# Shaping a nanobody against the ApaG domain of F-box only protein 3

The surface covered by this nanobody is a stretch of β-strands and adjoining loops on the ApaG domain of human F-box only protein 3. It mixes aromatic and aliphatic side chains with small polar groups and a few charges.

Target sequence: VATTGDITVSVSTSFLPELSSVHPPHYFFTYRIRIEMSKDALPEKACQLDSRYWRITNAKGDVEEVQGPGVVGEFPIISPGRVYEYTSCTTFSTTSGYMEGYYTFHFLYFKDKIFNVAIPRFHMACPTFRV

Starting nanobody: EVQLVESGGGLVQPGGSLRLSCAASGFTYVFAFGIHWVRRAPGKGEELVARLHPLSGKTYYADSVKGRFTISADISKNTAYLQMNSLRVEDTAVYYCARLSGPGADGANIDELAHWGQGTLVTVSS

Residues are numbered sequentially along each chain, without an antibody numbering scheme. The structures and binding effects described here are computed, so they are plausible estimates rather than measurements.

At the start, the binder's CDR1 lies against target Leu19, His26, Phe28, Cys89 and Thr91. CDR2 covers target Thr30, Val72, Glu74, Ser88 and Cys89. CDR3 hydrogen-bonds to the target strand carrying Ser88 to Thr90 and extends to target Arg52, Trp54 and Glu64. Each mutant is made from, and compared with, the best design so far, called the baseline.

## The target strand from Thr87 to Thr91 and its neighbours

The first mutant combines L55I in CDR2 with P103R in CDR3. Binder Leu55 rests on target Thr30, Ser88 and Cys89, and Pro103 lies against target Ile56 and Glu64. Predicted affinity increases, and the pair enters the baseline. Ile55 adds target Phe28 and Thr87 to its contacts, while Arg103 forms a salt bridge with target Glu64. The broader fit of the branched side chain, the new charge pair or both could be responsible.

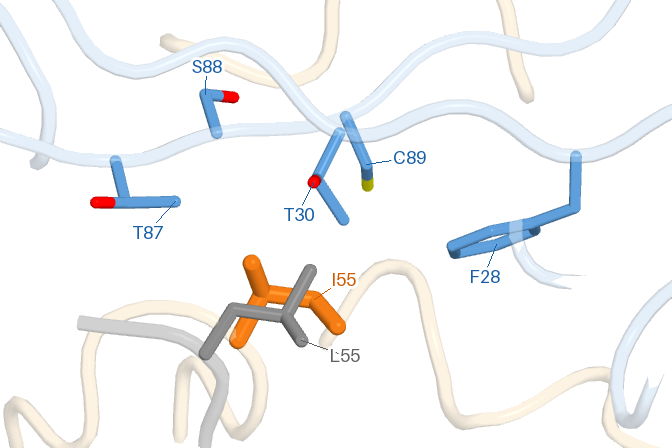
L55I, with the old side chain in gray, the new one in orange and target Phe28, Thr30, Thr87, Ser88 and Cys89 in blue. Throughout, dashed lines are the polar contacts of just the one model drawn; a bond that most other predictions lack is treated as absent in the text.

G102P replaces a CDR3 glycine whose backbone now hydrogen-bonds to target Thr91. Predicted affinity is essentially unchanged, and the baseline stays. Proline, which has no amide hydrogen, simply leans on that threonine. Some CDR3 backbone bonds disappear, perhaps offset by a new salt bridge from binder Asp106 to target Arg52.

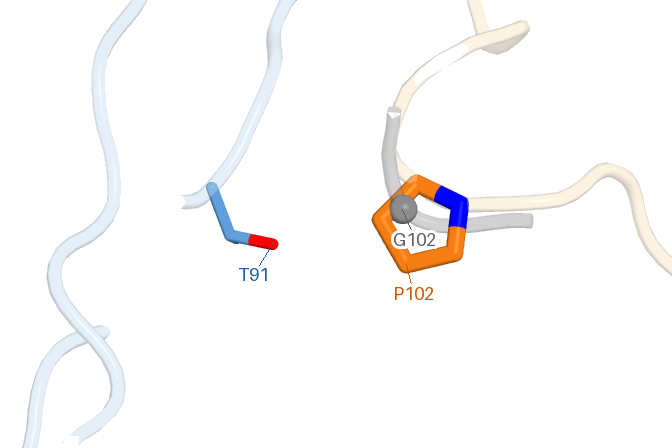
G102P beside target Thr91.

The next mutant carries I55L, G107A and N109S. Ile55 spans target Phe28, Thr30 and the strand; in CDR3, Gly107 grazes target Arg52 and Asn109 meets target Pro69. This combination underperforms in silico. The CDR3 replacements keep similar contacts, but binder Leu55 and Phe33 both lose target Phe28, suggesting poorer coverage of that ring.

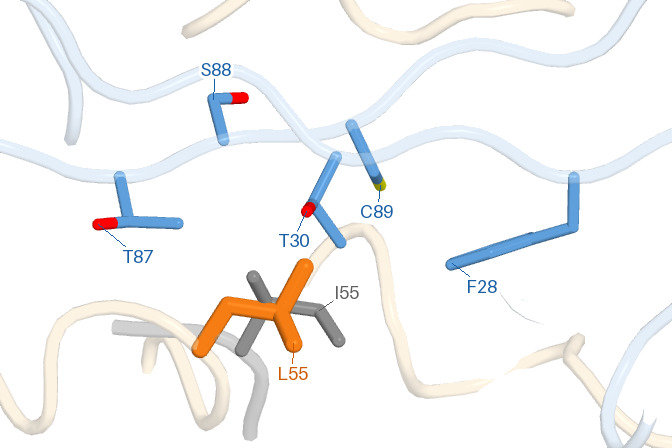
I55L among target Phe28, Thr30, Thr87, Ser88 and Cys89.

I55L is then joined by K58I and A105T. Near Ile55, binder Lys58 touches target Val72 and pairs with target Glu74, while the Ala105 backbone bonds to target Ser88 and Cys89. The mutant is predicted to bind worse. Thr105 adds hydrogen bonds to the strand, but these apparently do not make up for the lost salt bridge and Leu55's withdrawal from target Phe28 and Thr30.

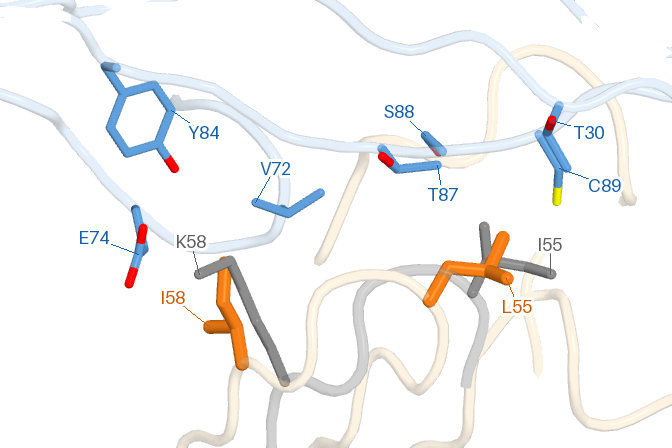
I55L and K58I near target Thr30, Val72, Glu74 and Thr87 to Cys89.

G102T puts a β-branched residue in place of the glycine bonded to target Thr91. The mutation is expected to reduce affinity. Thr102 hardly reaches the target, and binder Gly104 and Ala105 lose their backbone bonds to the strand. Proline was tolerated here, so glycine itself is dispensable; threonine may disturb the loop without comparable compensation.

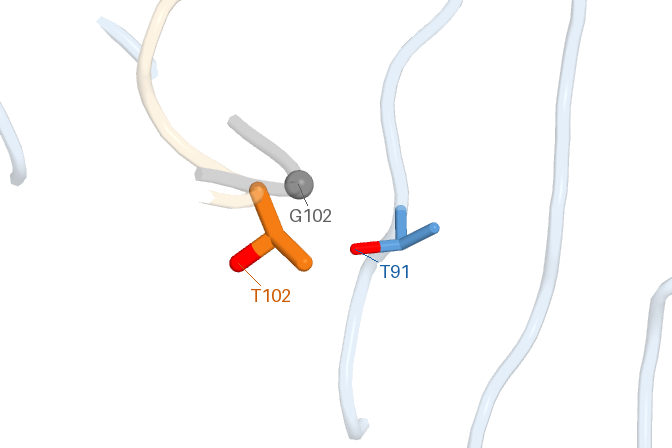
G102T next to target Thr91.

## The target surface around Arg52 and Val72

A108M lengthens a CDR3 side chain that only brushes target Val72 and Gly73. The mutant performs on a par with the baseline in silico and is not kept. Methionine settles against both residues, but binder Phe33 loses target Phe28 and Ile55 loses target Thr30, so gains and losses may cancel.

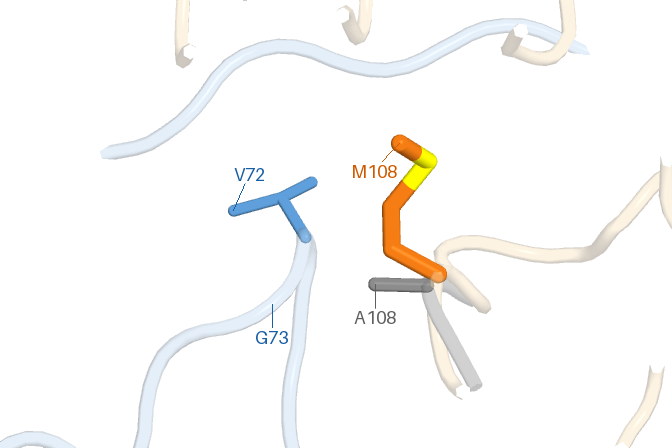
A108M with target Val72 and Gly73.

G102T, D106Y and G107Y come together in CDR3. Gly102 bonds to target Thr91, and Gly107 sits at the edge of target Arg52. Asp106 hydrogen-bonds to target Tyr31, Trp54, Tyr86 and Ser88, and through its backbone to target Val72. Predicted affinity decreases. The binder shifts, leaving Tyr106 on target Val72 and Gly73 and Tyr107 along target Gln67 to Pro69. A bulky ring probably cannot replace the carboxylate in its polar network, although G102T is already unfavorable alone.

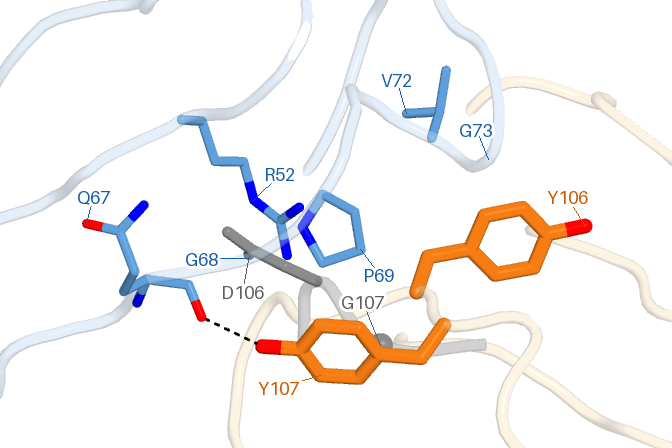
D106Y and G107Y, with the old binder laid onto the new pose, near target Arg52, Gln67 to Pro69, Val72 and Gly73.

Another CDR3 mutant combines G102P, R103N and A105P. The backbones of Gly102 and Ala105 bond to the target strand, and Arg103 pairs with target Glu64. Together the mutations are expected to hurt. Asn103 makes only marginal contact, Pro102 has no steady partner, and Pro105 moves to target Arg52, Ile56, Val66 and Met99. Giving up the salt bridge along with the strand bonds is a likely cost.

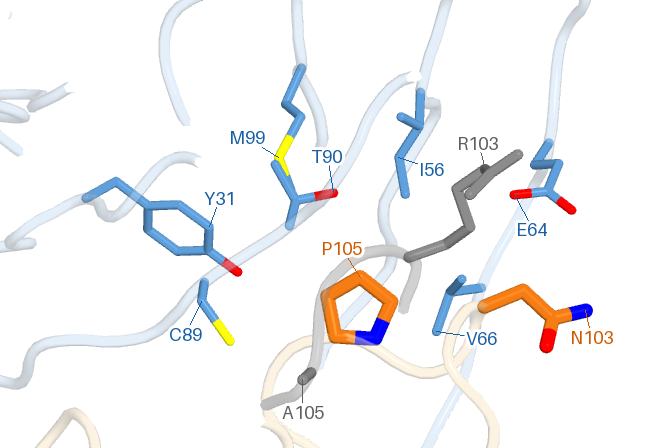
A105P and R103N amid target residues including Ile56, Glu64, Val66, Cys89 and Met99.

A32I in CDR1 is combined with G102P and G104N. Ala32 touches target Phe28, while the backbones of Gly102 and Gly104 bond to target Thr91 and Thr90, respectively. This mutant is predicted to bind far better and becomes the baseline.

Ile32 reaches target Leu19 as well as Phe28. Asn104 lies on target Val66 and hydrogen-bonds to target Arg52, which also gains a salt bridge from binder Asp106. Several backbone bonds to the strand are lost, so fuller nonpolar packing and better engagement of the arginine plausibly outweigh them. G102P alone was neutral, but its share in this combination cannot be separated from the others.

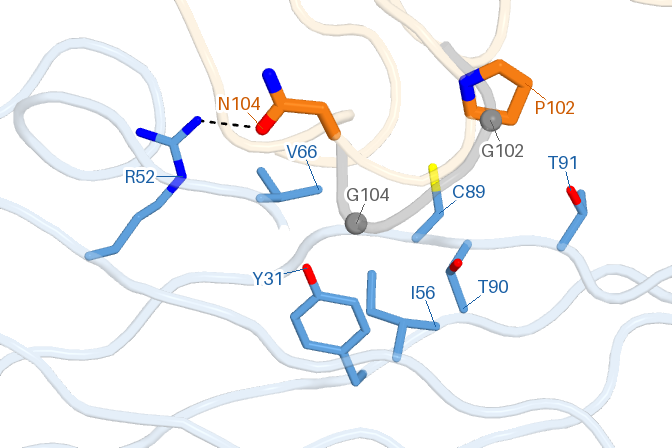
G104N and G102P near target Arg52, Val66 and Cys89 to Thr91.

S56A removes the hydroxyl from a CDR2 serine that makes only glancing contact with target Thr87. Predicted affinity increases slightly, and the mutation is carried forward. Ala56 rests against target Val72, a nonpolar neighbour that probably suits a methyl group better than a hydroxyl.

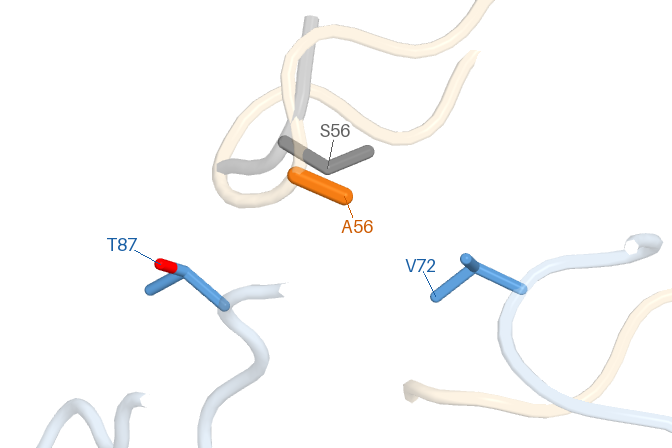
S56A with target Val72 and Thr87.

I55L and A105N alter residues that both touch target Cys89, with Ile55 also covering target Phe28, Thr30, Thr87 and Ser88. The pair underperforms by a wide margin in silico. Asn105 hydrogen-bonds to the strand, but Leu55 loses target Phe28 and Thr87, and binder Ala56 leaves target Val72. As with Thr105, added polar bonds seem a poor exchange for lost packing.

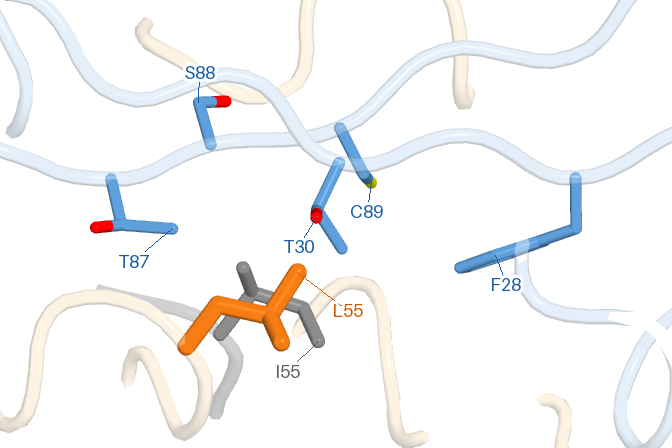
I55L facing target Phe28, Thr30 and Thr87 to Cys89.

N104D and N109G replace the asparagine bonded to target Arg52 and the one skimming target Pro69. The mutant is predicted to bind worse. Asp104 forms a salt bridge with target Arg52, but binder Asp106 loses its own, and Gly109 has no lasting contact. The aspartates may compete for one arginine, though a more flexible loop could also contribute.

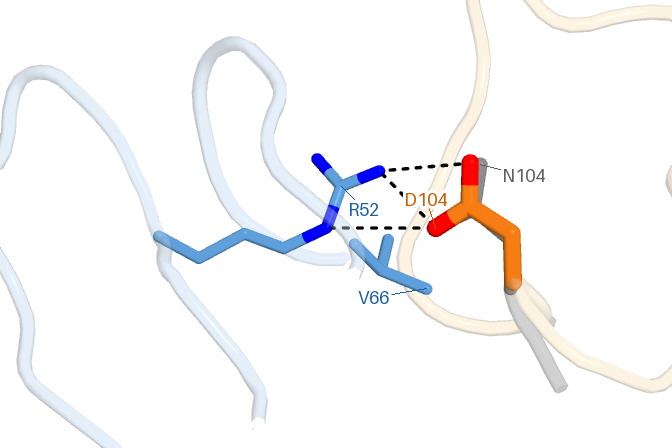
N104D beside target Arg52 and Val66.

## The target patch at Leu19, His26 and Phe28

F27Q, F33D and K58I span CDR1 and CDR2. Phe27 lies on target His26, Phe33 covers target Phe28, Cys89 and Thr91, and Lys58 pairs with target Glu74. These mutations are expected to reduce affinity. Gln27 keeps its partner, but Asp33 retains only target Cys89, and Ile58 cannot form the salt bridge. Lost aromatic packing and lost charge pairing are both reasonable explanations.

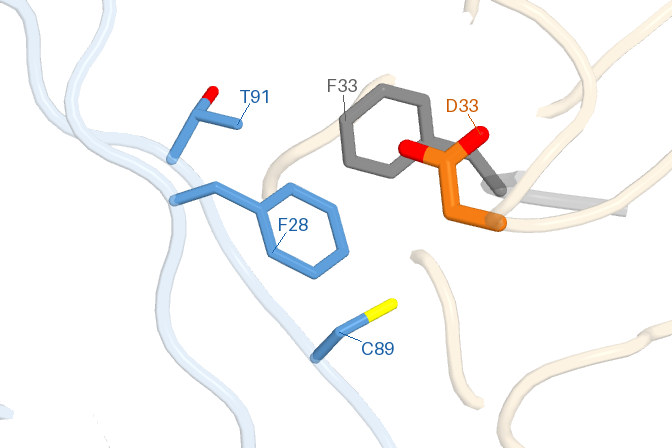
F33D with target Phe28, Cys89 and Thr91.

The following mutant carries Y29H, I55Y and R103K. Tyr29 touches target Leu19, Ile55 links target Phe28 to the strand, and Arg103 engages target Ile56, Glu64 and Thr91. Predicted affinity falls. His29 keeps its contact, while Tyr55 trades target Ser88 and Cys89 for Leu16, and binder Ile32 loses target Leu19. Lys103 makes no salt bridge despite its charge. Either the rearranged packing or the missing ion pair may be the cause.

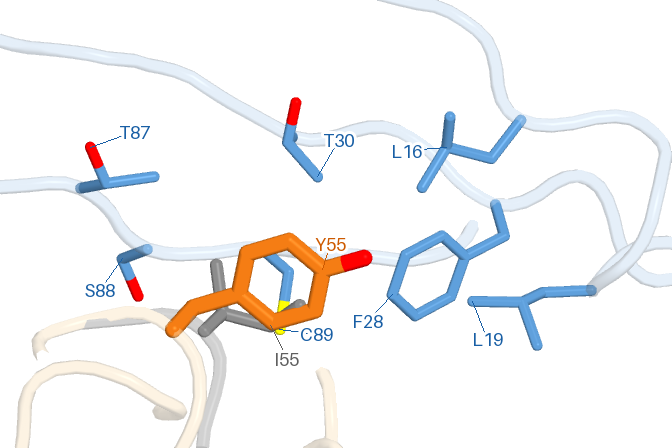
I55Y near target Leu16, Leu19, Phe28, Thr30 and Thr87 to Cys89.

Y29I and N109D change the tyrosine on target Leu19 and the asparagine at the fringe of target Pro69. The result is predicted to bind far worse. Asp109 lies against the proline, but Ile29 finds no stable partner. Binder Phe27 also loses target His26, and Phe33 and Ile55 lose target Phe28. The tyrosine may help seat this whole region, although the added charge could matter too.

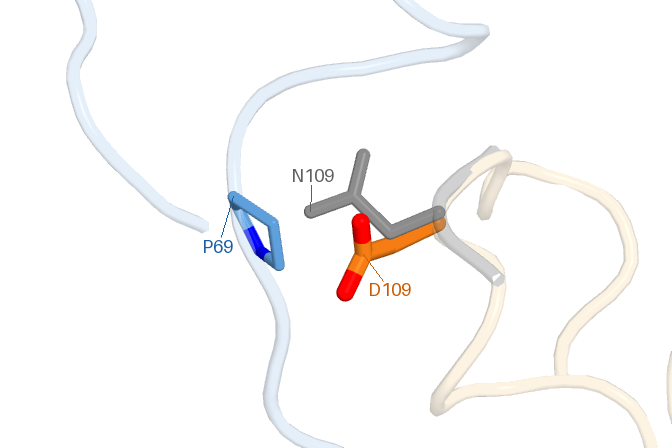
N109D next to target Pro69.

I32P, A56Q and A108K alter every CDR. Ile32 covers target Leu19 and Phe28, Ala56 meets target Val72, and Ala108 lightly touches target Val72 and Gly73. Predicted affinity decreases sharply. Pro32 and Gln56 keep the same partners and Lys108 rests on target Gly73, so the local contacts explain little. Elsewhere, binder Phe27, His53 and Ile55 each lose a contact, possibly because proline or the longer side chains displace the loops.

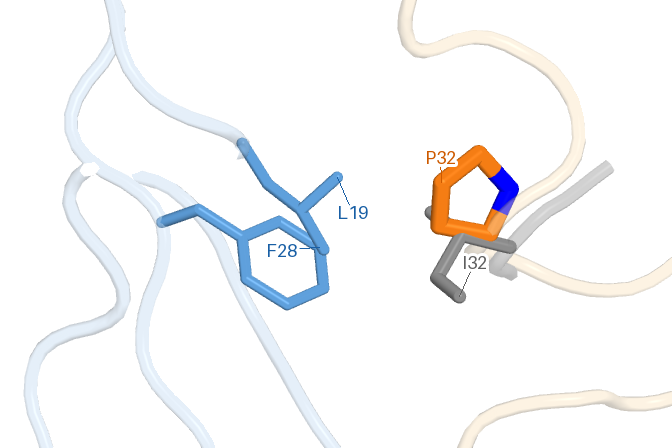
I32P against target Leu19 and Phe28.

## CDR3 and the target surface near Glu64

F27T, P102K and A108R are introduced together. Phe27 contacts target His26, whereas Pro102 only skirts target Cys89 to Thr91 and Ala108 sits loosely by target Val72 and Gly73. The set is expected to hurt considerably. Thr27 loses steady contact, Lys102 scarcely reaches target Glu64, and Arg108 bonds to the backbone of target Gln67. Binder Ile55 comes away from target Phe28 and Thr30, suggesting a disturbance well beyond the mutated sites.

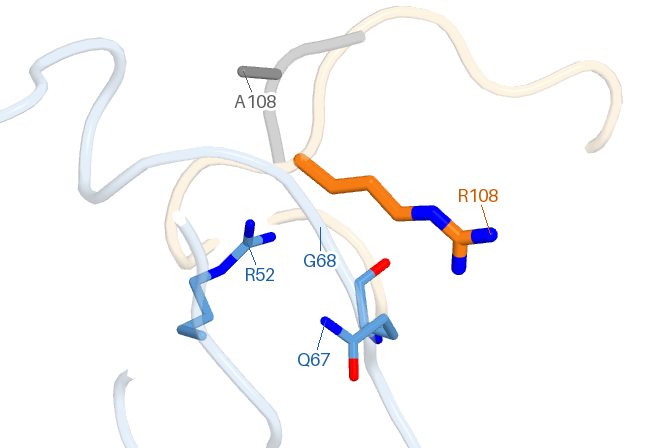
A108R, with the old binder laid onto the new pose, near target Arg52, Gln67 and Gly68.

I55L now accompanies R103F and A105G. Ile55 reaches target Phe28, Arg103 pairs with target Glu64, and Ala105 rests on target Cys89. This mutant greatly underperforms in silico. Phe103 spreads over target Ile56, Glu64 and Val66, and CDR3 regains backbone bonds to the strand. However, Leu55 misses target Phe28, the salt bridge to target Glu64 is gone, and target Arg52 loses its hydrogen bond to Asn104 and salt bridge to Asp106. The strand bonds appear unable to repay these losses.

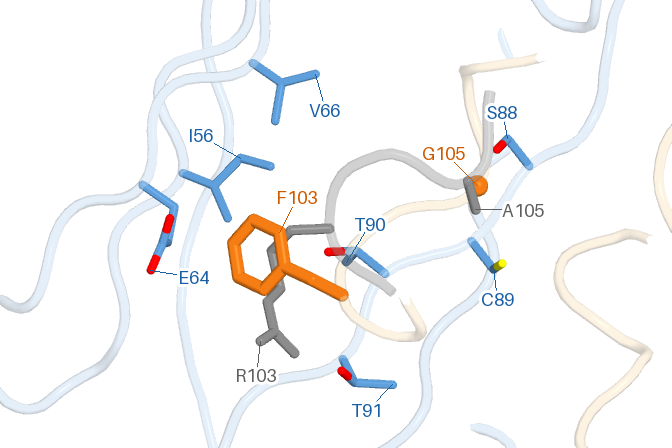
R103F and A105G with target Ile56, Glu64, Val66 and Ser88 to Thr91.

R103F is also combined with I32A and I55F. Besides the arginine paired with target Glu64, this replaces both isoleucines that rest on target Phe28. Predicted affinity stays about level, and the baseline is retained. Ala32 loses target Leu19, but Phe55 leaves the strand to cover target Leu16, Leu19, Phe28 and Thr30, while Phe103 lies on target Ile56 and Glu64. Aromatic packing may compensate for the losses, so Arg103 is not indispensable in every setting.

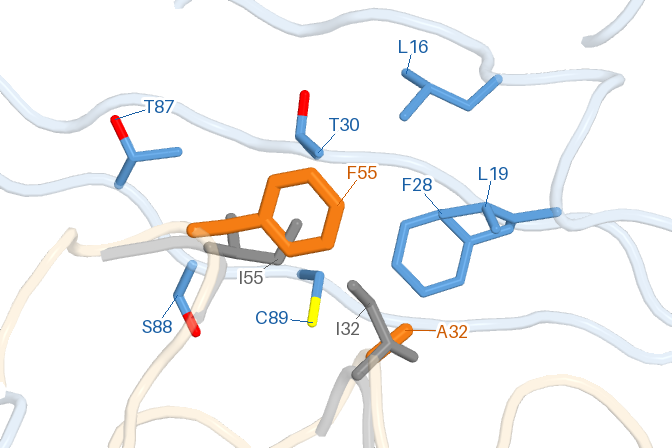
I55F and I32A near target Leu16, Leu19, Phe28, Thr30 and Thr87 to Cys89.

## The whole interface

The best design carries A32I, L55I, S56A, G102P, P103R and G104N. It is predicted to bind far better than the starting nanobody, and its interface is modelled with confidence.

Final nanobody: EVQLVESGGGLVQPGGSLRLSCAASGFTYVFIFGIHWVRRAPGKGEELVARLHPIAGKTYYADSVKGRFTISADISKNTAYLQMNSLRVEDTAVYYCARLSPRNADGANIDELAHWGQGTLVTVSS

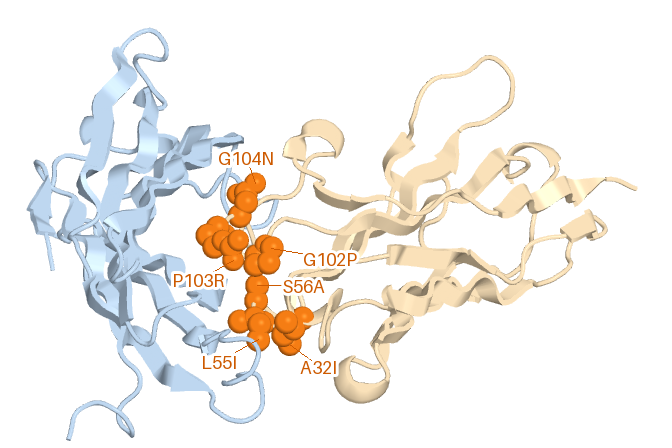
The final complex, with the target in pale blue, the binder in pale orange and the side chains that differ from the start as orange spheres.

The predictions favor nonpolar coverage of target Leu19, His26 and Phe28, supplied by aromatic residues at binder positions 27, 29 and 33 and isoleucines at 32 and 55. Every mutant that restores Leu55 loses that residue's contact with target Phe28 and underperforms, although always alongside other mutations. Phe55 keeps the contact and is tolerated in one combination. Beside target Val72, alanine is slightly preferred to serine at binder position 56.

They also favor partners for the target's charges: binder Lys58 for target Glu74, binder Arg103 for target Glu64, and binder Asn104, Asp106 and Glu112 around target Arg52. Within CDR3, position 102 accepts glycine or proline, and no combination that replaces Ala105 matches its baseline.

The changes to avoid, judged mostly from combined mutations, are stripping aromatic rings from CDR1, placing threonine at binder position 102, adding another acid at 104 and putting a bulky ring at 106. Extra hydrogen bonds to the target strand are not expected to enhance affinity when they come at the expense of packing on target Phe28 or the polar network around target Arg52.